# Fitting an antibody Fv to a charged site on a DUF7344 protein

This site asks a binder to handle acidic and basic side chains close together, next to a loop that offers mostly backbone and small side chains. Any polar group buried there gives up its water and needs a replacement partner. The target is a DUF7344 domain-containing protein from Halorubellus sp. JP-L1.

Target sequence: MAVDLGESERYRLLADSTRRAVLTVLDDTAAPVALQSLARDAAAARYSSGDPPDEVVEQTTVALHHNHLPRLADAGLVEYDRDRKRVVDCSNEIAVL

Starting Fv: VH: EVQLVESGGGLVQPGGSLRLSCAASEFTISKYTMSWVRQAPGKGLEWVSVIDRSGKIKYADSVKGRFTISRDNSKNTLYLQMNSLRAEDTGVYYCARLEDSGKYYWGQGTLVTVSS VL: DIQMTQSPSSLSASVGDRVTITCQASQDIDDFLNWYQQKPGKAPKLLIFDATKLHTGVPSRFSASGSGTDFTFTISSLQPEDIATYYCHQDYPLPWTFGQGTRLEIK

This is the structural model for those sequences.
Amino acid sequence: MAVDLGESERYRLLADSTRRAVLTVLDDTAAPVALQSLARDAAAARYSSGDPPDEVVEQTTVALHHNHLPRLADAGLVEYDRDRKRVVDCSNEIAVL
Amino acid sequence: EVQLVESGGGLVQPGGSLRLSCAASEFTISKYTMSWVRQAPGKGLEWVSVIDRSGKIKYADSVKGRFTISRDNSKNTLYLQMNSLRAEDTGVYYCARLEDSGKYYWGQGTLVTVSS
Amino acid sequence: DIQMTQSPSSLSASVGDRVTITCQASQDIDDFLNWYQQKPGKAPKLLIFDATKLHTGVPSRFSASGSGTDFTFTISSLQPEDIATYYCHQDYPLPWTFGQGTRLEIK
Repeated sequence: MAVDLGESERYRLLADSTRRAVLTVLDDTAAPVALQSLARDAAAARYSSGDPPDEVVEQTTVALHHNHLPRLADAGLVEYDRDRKRVVDCSNEIAVL
Repeated sequence: EVQLVESGGGLVQPGGSLRLSCAASEFTISKYTMSWVRQAPGKGLEWVSVIDRSGKIKYADSVKGRFTISRDNSKNTLYLQMNSLRAEDTGVYYCARLEDSGKYYWGQGTLVTVSS
Repeated sequence: DIQMTQSPSSLSASVGDRVTITCQASQDIDDFLNWYQQKPGKAPKLLIFDATKLHTGVPSRFSASGSGTDFTFTISSLQPEDIATYYCHQDYPLPWTFGQGTRLEIK
């Protein structure tokens, strides 16, 4: 993989504010991490009060399950168990993104 | 067969220290999230600490700052260093391996008694 | 922290009876709930995971249901070897917490 390709993928992974919040939460906790717990913490990080409405948590959960966690898994940053809705492992490299 | 064998429990005075060991066999400890769970006599189970595959560590508030979880991959052994022990720390301490599925595989436990 | 409240604290039943234990979470934990059996002097043994799924090798007389905050564990026909204390356990957010336990005895 060329450096430019790695840099382009890195920029695209970090472009989304929800995906950045997910990576921060995963860096600060221990796996395994339940999907809805992760979604609540990620939503809280983006919400000024730190207490997001249940609707925002649900929307974040759906986005994590269908979009963000699969993209992070494809990039090798997480191992996501789709059937059990848990992040079961995280790369040490998430800390340096 | 997967086995977890705890050792290092015993009688210790309040304010004392004790180090628990958990020797693992038939699996590599660094490939799993590992946890300590304790049970006071006649009471329920309480999660104490966890170390995940990447080495991230968390503690229950009741032990934070006093207990340290660690692992030695060359000895395939998990440790719990317990300092500033209190009477409420008395109990059986279980080493547990967490599967990717969230299932716990438990050791036999080792008894820690904190008493004058 | 999420509190897990089991009911009842103890239960006596006869061989062949249907036994029901409930567990209530202080917050919505979806299906991140497990049920454990613990016999005296032994480590806990996993019976049910993800609220409803039977662990490998567990007899089919054990079952469980629920999601969110209210969970139920059932033994359809009590056997003598089912004498134990039963715990629910949430693995949703840290700190992971257990119910206080339900001690099951034979009449």

Every structure and outcome here reflects a computed view of the interface, and none is a lab measurement. HC and LC mark the binder's heavy and light chains, each numbered sequentially rather than by an antibody scheme. Each variant is built on the current lead, initially the starting Fv.

## LC D50A

LC Asp50, in CDR-L2, forms salt bridges with target Arg84 and Arg86. The binder bearing D50A is predicted to stick far worse than the starting Fv. No reliable pose emerges, but a methyl group cannot replace a carboxylate, so lost charge pairing is the likely cause.

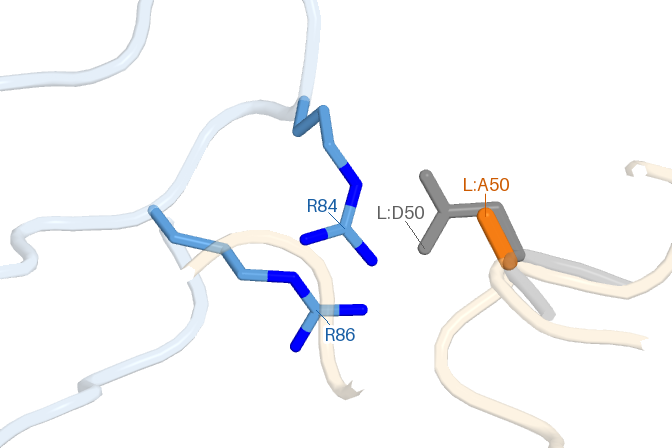
LC D50A overlaid on the earlier pose, with the old side chain gray, the new one orange, and target Arg84 and Arg86 blue. These views use one predicted model apiece and draw its polar contacts as dashes; the text counts only contacts that most of the models share.

## HC S101D

HC Ser101, in CDR-H3, rests against target Arg84 and hydrogen-bonds to it through its own backbone. The S101D variant is expected to roughly keep the lead's affinity and is not adopted. The aspartate still lies against Arg84, but the hydrogen bond goes, as does HC Leu98's contact with target Pro32. No salt bridge forms, which may explain why the added charge earns nothing.

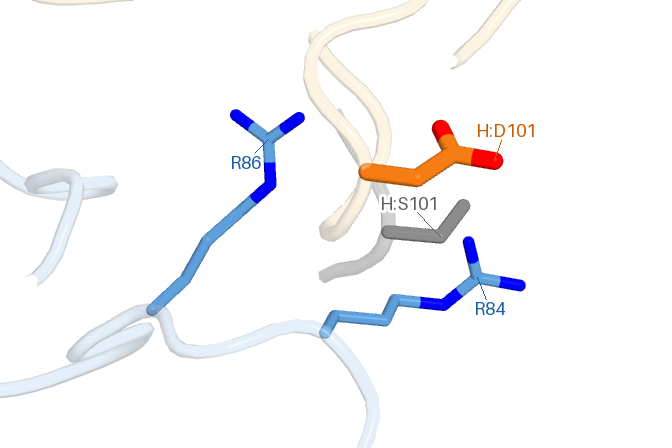
HC S101D beside target Arg84 and Arg86.

## LC D30S and F32I

In CDR-L1, LC Asp30 contacts target Gln36, while LC Phe32 lies against target Ala34 and Arg86. Against the lead, this pair likely loses on predicted binding. The serine only grazes Gln36, and the isoleucine keeps Ala34 but loses Arg86. New hydrogen bonds from CDR-H2 apparently do not compensate. Losing an aromatic face beside the arginine may matter, though neither mutation is tested alone.

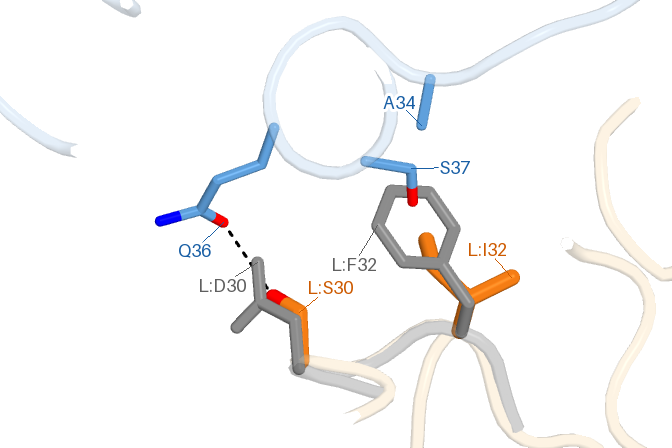
LC D30S and F32I near target Ala34, Gln36 and Ser37, with the old binder overlaid on the new pose.

## LC F32Y and F49D

LC Phe32 sits on target Ala34 and Arg86, and framework residue LC Phe49 hardly reaches target Arg84. With both mutations, the binder is predicted to stick far better, and it becomes the current lead.

The tyrosine keeps the ring's contacts, adds target Gln36, and hydrogen-bonds to the backbone of target Leu35 and Lys85. The aspartate forms a salt bridge with Arg84. Both supply polar partners that phenylalanine cannot, so either could drive the gain.

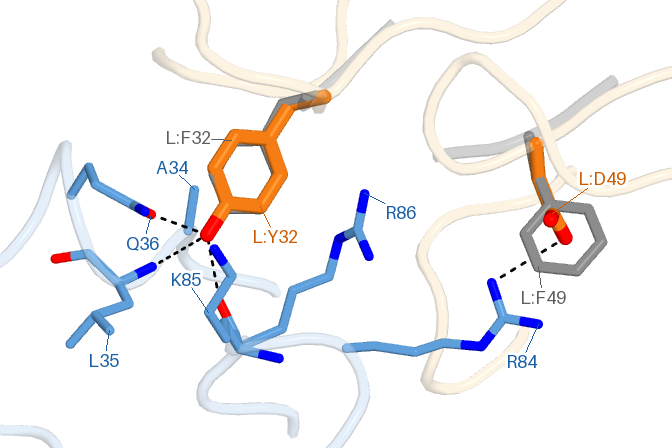
LC F32Y and F49D with target Ala34, Leu35, Gln36, Arg84, Lys85 and Arg86.

## HC D52N and L98I

HC Asp52, in CDR-H2, nestles against target Ala30 and Ala31 and hydrogen-bonds to the Ala31 backbone. HC Leu98 touches target Pro32. This variant is expected to lose a great deal of affinity.

The isoleucine still meets Pro32, but the asparagine leaves the alanines and merely brushes target Asp89. HC Thr33 also loses its hold on Ala31 and Pro32. These conservative-looking mutations seem to loosen the grip on the target loop.

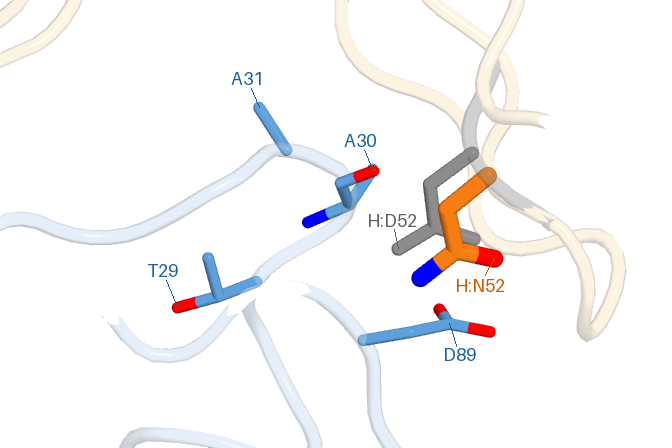
HC D52N with target Thr29, Ala30, Ala31 and Asp89.

## HC S101Y and LC D91Y

In the current lead, HC Ser101 contacts target Arg84, and its backbone hydrogen-bonds to target Arg86. LC Asp91, in CDR-L3, forms a salt bridge with Arg86. Against the lead, the pair likely loses heavily on modelled binding. The complex cannot be placed with confidence, so lost charge pairing and crowding by the rings remain guesses.

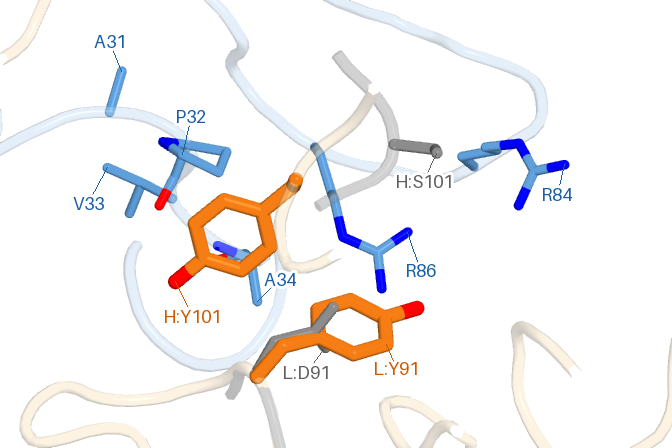
HC S101Y and LC D91Y overlaid on the earlier pose, near target Ala31 through Ala34, Arg84 and Arg86.

## LC Y92L

LC Tyr92, in CDR-L3, lies across target Ala34, Gln36 and Ser37, where a helix begins. The binder bearing Y92L is predicted to stick better and takes over as the lead. Leucine keeps Gln36 and Ser37 and gives up Ala34. A smaller side chain may fit more comfortably, but the contacts alone do not explain the gain.

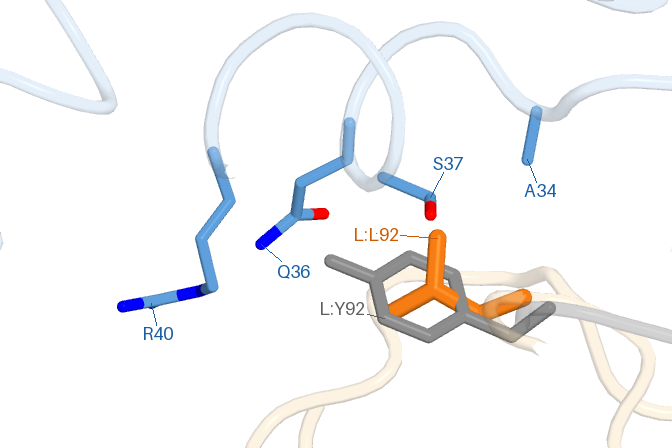
LC Y92L beside target Ala34, Gln36, Ser37 and Arg40.

## HC R53I

HC Arg53, in CDR-H2, forms salt bridges with target Glu79 and Asp89 and also leans on Asp89. The R53I variant is expected to lose affinity sharply. Isoleucine still touches Asp89, but the salt bridges are gone, which suggests that this acidic patch needs a positive partner more than simple packing.

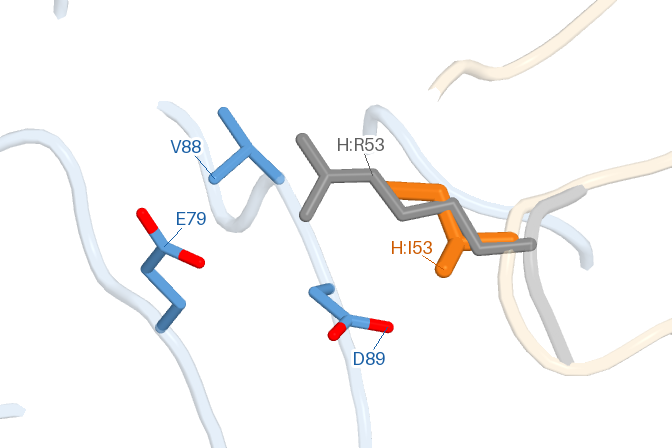
HC R53I with target Glu79, Val88 and Asp89.

## HC D52N and G102R

HC Asp52 holds target Ala30 and Ala31, while HC Gly102, in CDR-H3, has no consistent target contact. Against the lead, these mutations likely lose by a wide margin on predicted binding. There is no dependable pose to inspect. D52N again falls under suspicion, but replacing a flexible glycine with arginine could also distort CDR-H3.

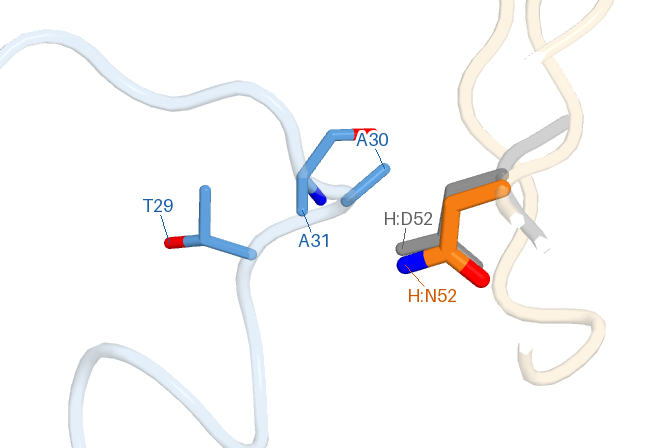
HC D52N near target Thr29, Ala30 and Ala31.

## HC L98K and LC D91R

HC Leu98 rests on target Pro32, and LC Asp91 pairs with target Arg86. The binder bearing both mutations is predicted to stick far worse, and its placement is uncertain. Plausibly, the lysine puts charge into a nonpolar contact while the new arginine repels Arg86.

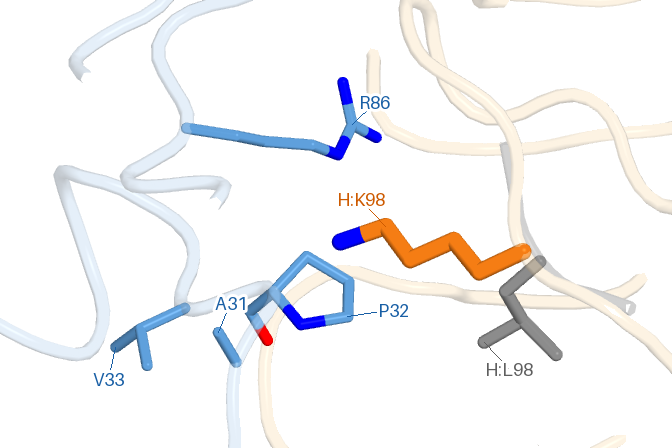
HC L98K overlaid on the earlier pose, with target Ala31, Pro32, Val33 and Arg86.

## HC S101T and Y104W

HC Ser101 now only skims target Arg84, and HC Tyr104, also in CDR-H3, makes no lasting contact. This variant is expected to have about the lead's affinity and is not carried forward. The threonine's backbone hydrogen-bonds to Arg84, the tryptophan finds no steady partner, and LC Tyr32 loses its packing against target Lys85. The small changes may cancel.

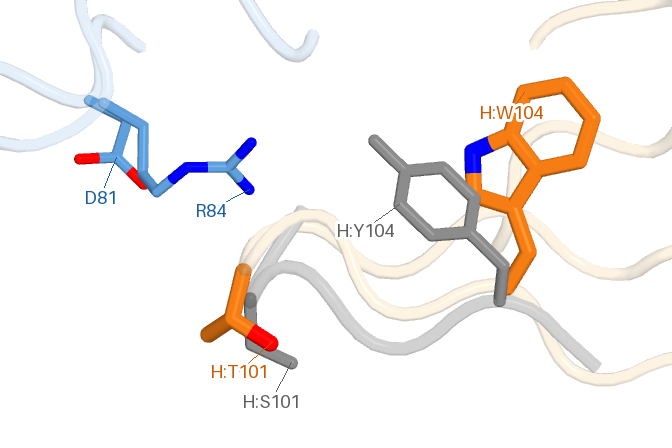
HC S101T and Y104W with target Asp81 and Arg84.

## HC Y104Q and LC I29N

HC Tyr104 has no stable target contact, and LC Ile29, in CDR-L1, just grazes target Gln36. Against the lead, the pair likely loses badly on computed binding. No trustworthy pose results, and the old contacts do not explain the loss. One or both residues may support loop shape through internal packing that polar amides cannot supply.

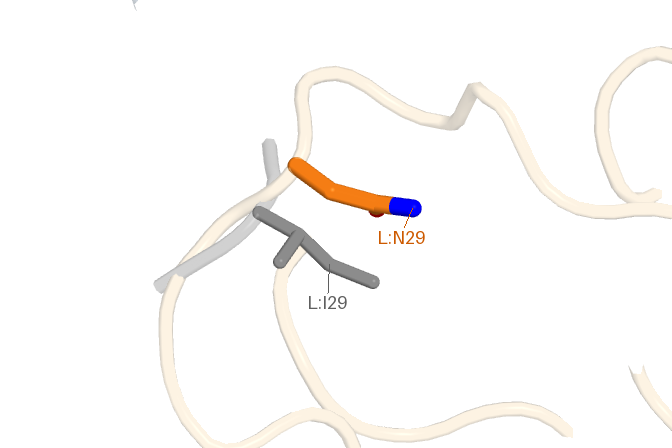
LC I29N, with no target residue near enough to draw.

## LC D49F and P93E

LC Asp49 forms a salt bridge with target Arg84, and D49F restores the starting residue. LC Pro93, in CDR-L3, lightly touches target Ser37. The binder bearing both is predicted to stick better and becomes the current lead.

The phenylalanine only brushes Arg84, as the glutamate does Ser37. HC Leu98 leaves target Pro32, and LC Lys53 no longer sits close to the like-charged Arg84. Less repulsion might help, but the contacts give no clear explanation. The salt bridge from LC position 49 appears dispensable in this setting.

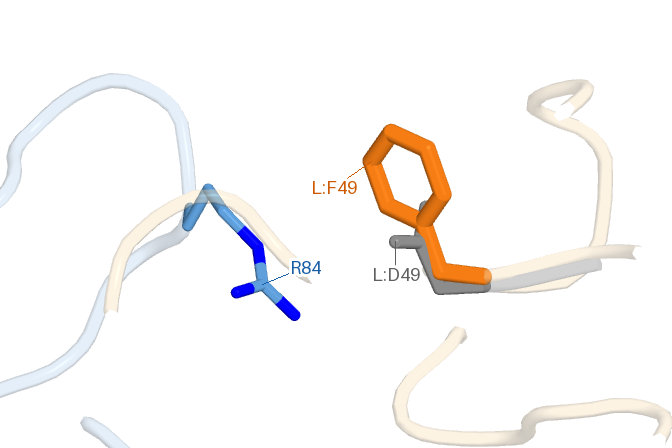
LC D49F beside target Arg84.

## HC D52Y and R53M

HC Asp52 grips target Ala30 and Ala31, and HC Arg53 pairs with target Glu79 and Asp89. This variant is expected to suffer a large drop in affinity. No convincing pose is found. Tyrosine may be too bulky for the loop, and methionine, like isoleucine earlier, offers the acids no charge.

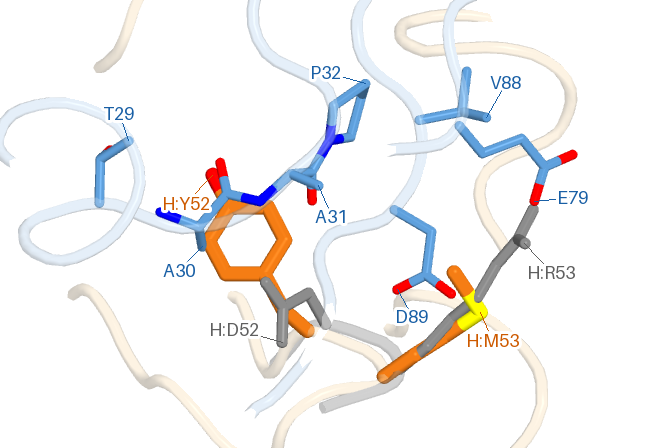
HC D52Y and R53M overlaid on the earlier pose, with target Thr29 through Pro32, Glu79, Val88 and Asp89.

## HC D52E and S101T

HC Asp52 sits against target Ala30 and Ala31, while HC Ser101 scarcely meets target Arg84. Against the lead, the pair likely loses heavily on predicted binding.

Glutamate keeps the loop contacts, including the hydrogen bond, but brings its charge close to target Asp89. HC Lys56 trades its Ala30 contact for hydrogen bonds to the backbone of target Leu26 and Asp27, and the threonine's backbone bonds to Arg84. Since S101T appears in an earlier neutral variant, repulsion from the longer acid is the likelier cause.

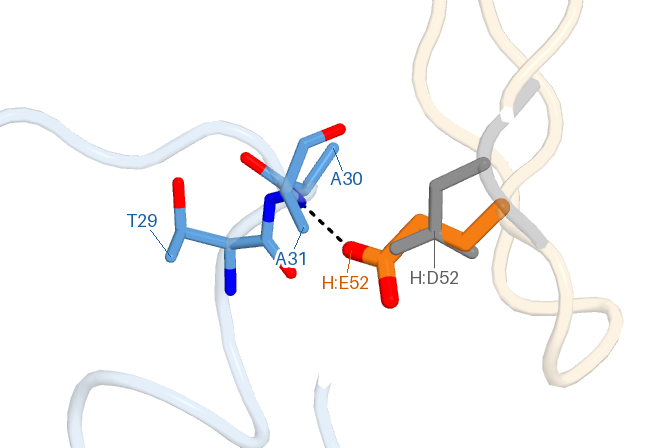
HC D52E with target Thr29, Ala30 and Ala31.

## HC D52S and S101G

Again, HC Asp52 holds the target's Ala30 and Ala31, and HC Ser101 grazes target Arg84. The binder bearing these smaller residues is predicted to stick worse than the lead.

The new serine keeps only Ala30, and the glycine skims target Pro32 and Arg86. Among other shifts, HC Lys58 loses target Thr29, and HC Lys103 approaches the like-charged Arg84. The missing Ala31 hydrogen bond may contribute, as may a looser CDR-H3.

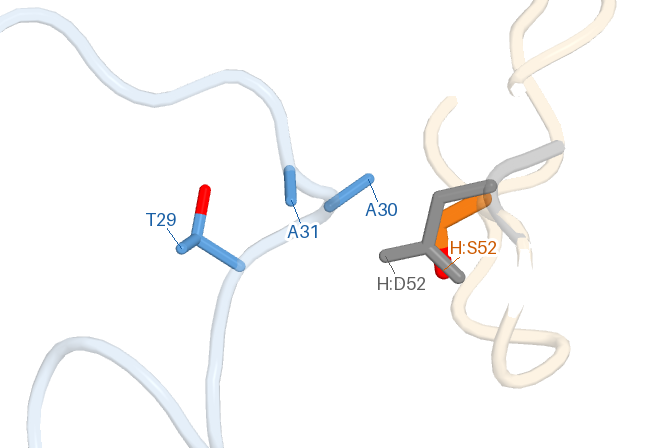
HC D52S beside target Thr29, Ala30 and Ala31.

## The final design: LC F32Y, Y92L and P93E

The best design carries these mutations, with LC Phe49 restored and the HC unchanged. It is predicted to bind far better than the starting Fv, with a confidently modelled interface.

Final Fv: VH: EVQLVESGGGLVQPGGSLRLSCAASEFTISKYTMSWVRQAPGKGLEWVSVIDRSGKIKYADSVKGRFTISRDNSKNTLYLQMNSLRAEDTGVYYCARLEDSGKYYWGQGTLVTVSS VL: DIQMTQSPSSLSASVGDRVTITCQASQDIDDYLNWYQQKPGKAPKLLIFDATKLHTGVPSRFSASGSGTDFTFTISSLQPEDIATYYCHQDLELPWTFGQGTRLEIK

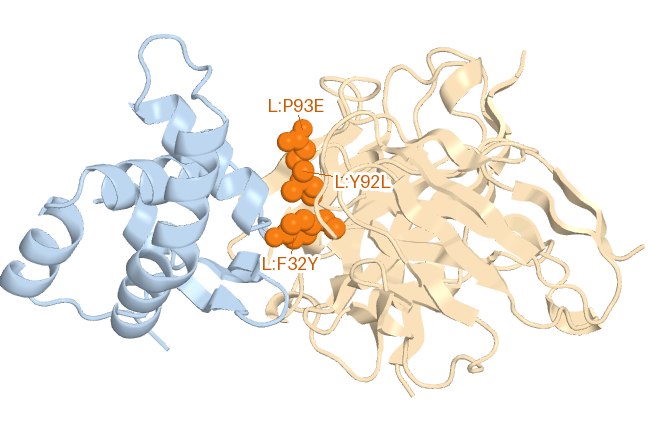
The final complex, with the target pale blue, the binder pale orange, and side chains that differ from the start as orange spheres.

## What this target wants

The predictions favor matching charge patch by patch. LC Asp50 and Asp91 serve the patch formed by target Arg84 and Arg86, LC Asp30 and Asp31 pair with target Lys85, and HC Arg53 meets target Glu79 and Asp89. The evidence is cleanest for LC Asp50 and HC Arg53, where single mutations cause large predicted losses.

At the target loop, the models favor a short acid at HC position 52, with HC Thr33 alongside. Every variant replacing that aspartate fares worse, although each carries a second mutation. On the LC, they favor tyrosine at 32, which combines packing with hydrogen bonds to target backbone, and leucine over tyrosine at 92. LC Glu93 belongs to the best combination, but its own contribution is unresolved.

HC position 101 appears to tolerate aspartate or threonine. The predictions argue against neutralizing or reversing the anchoring charges, extending an acid toward target Asp89, and assuming that a hydrophobic residue is free to change because it makes little contact with the target.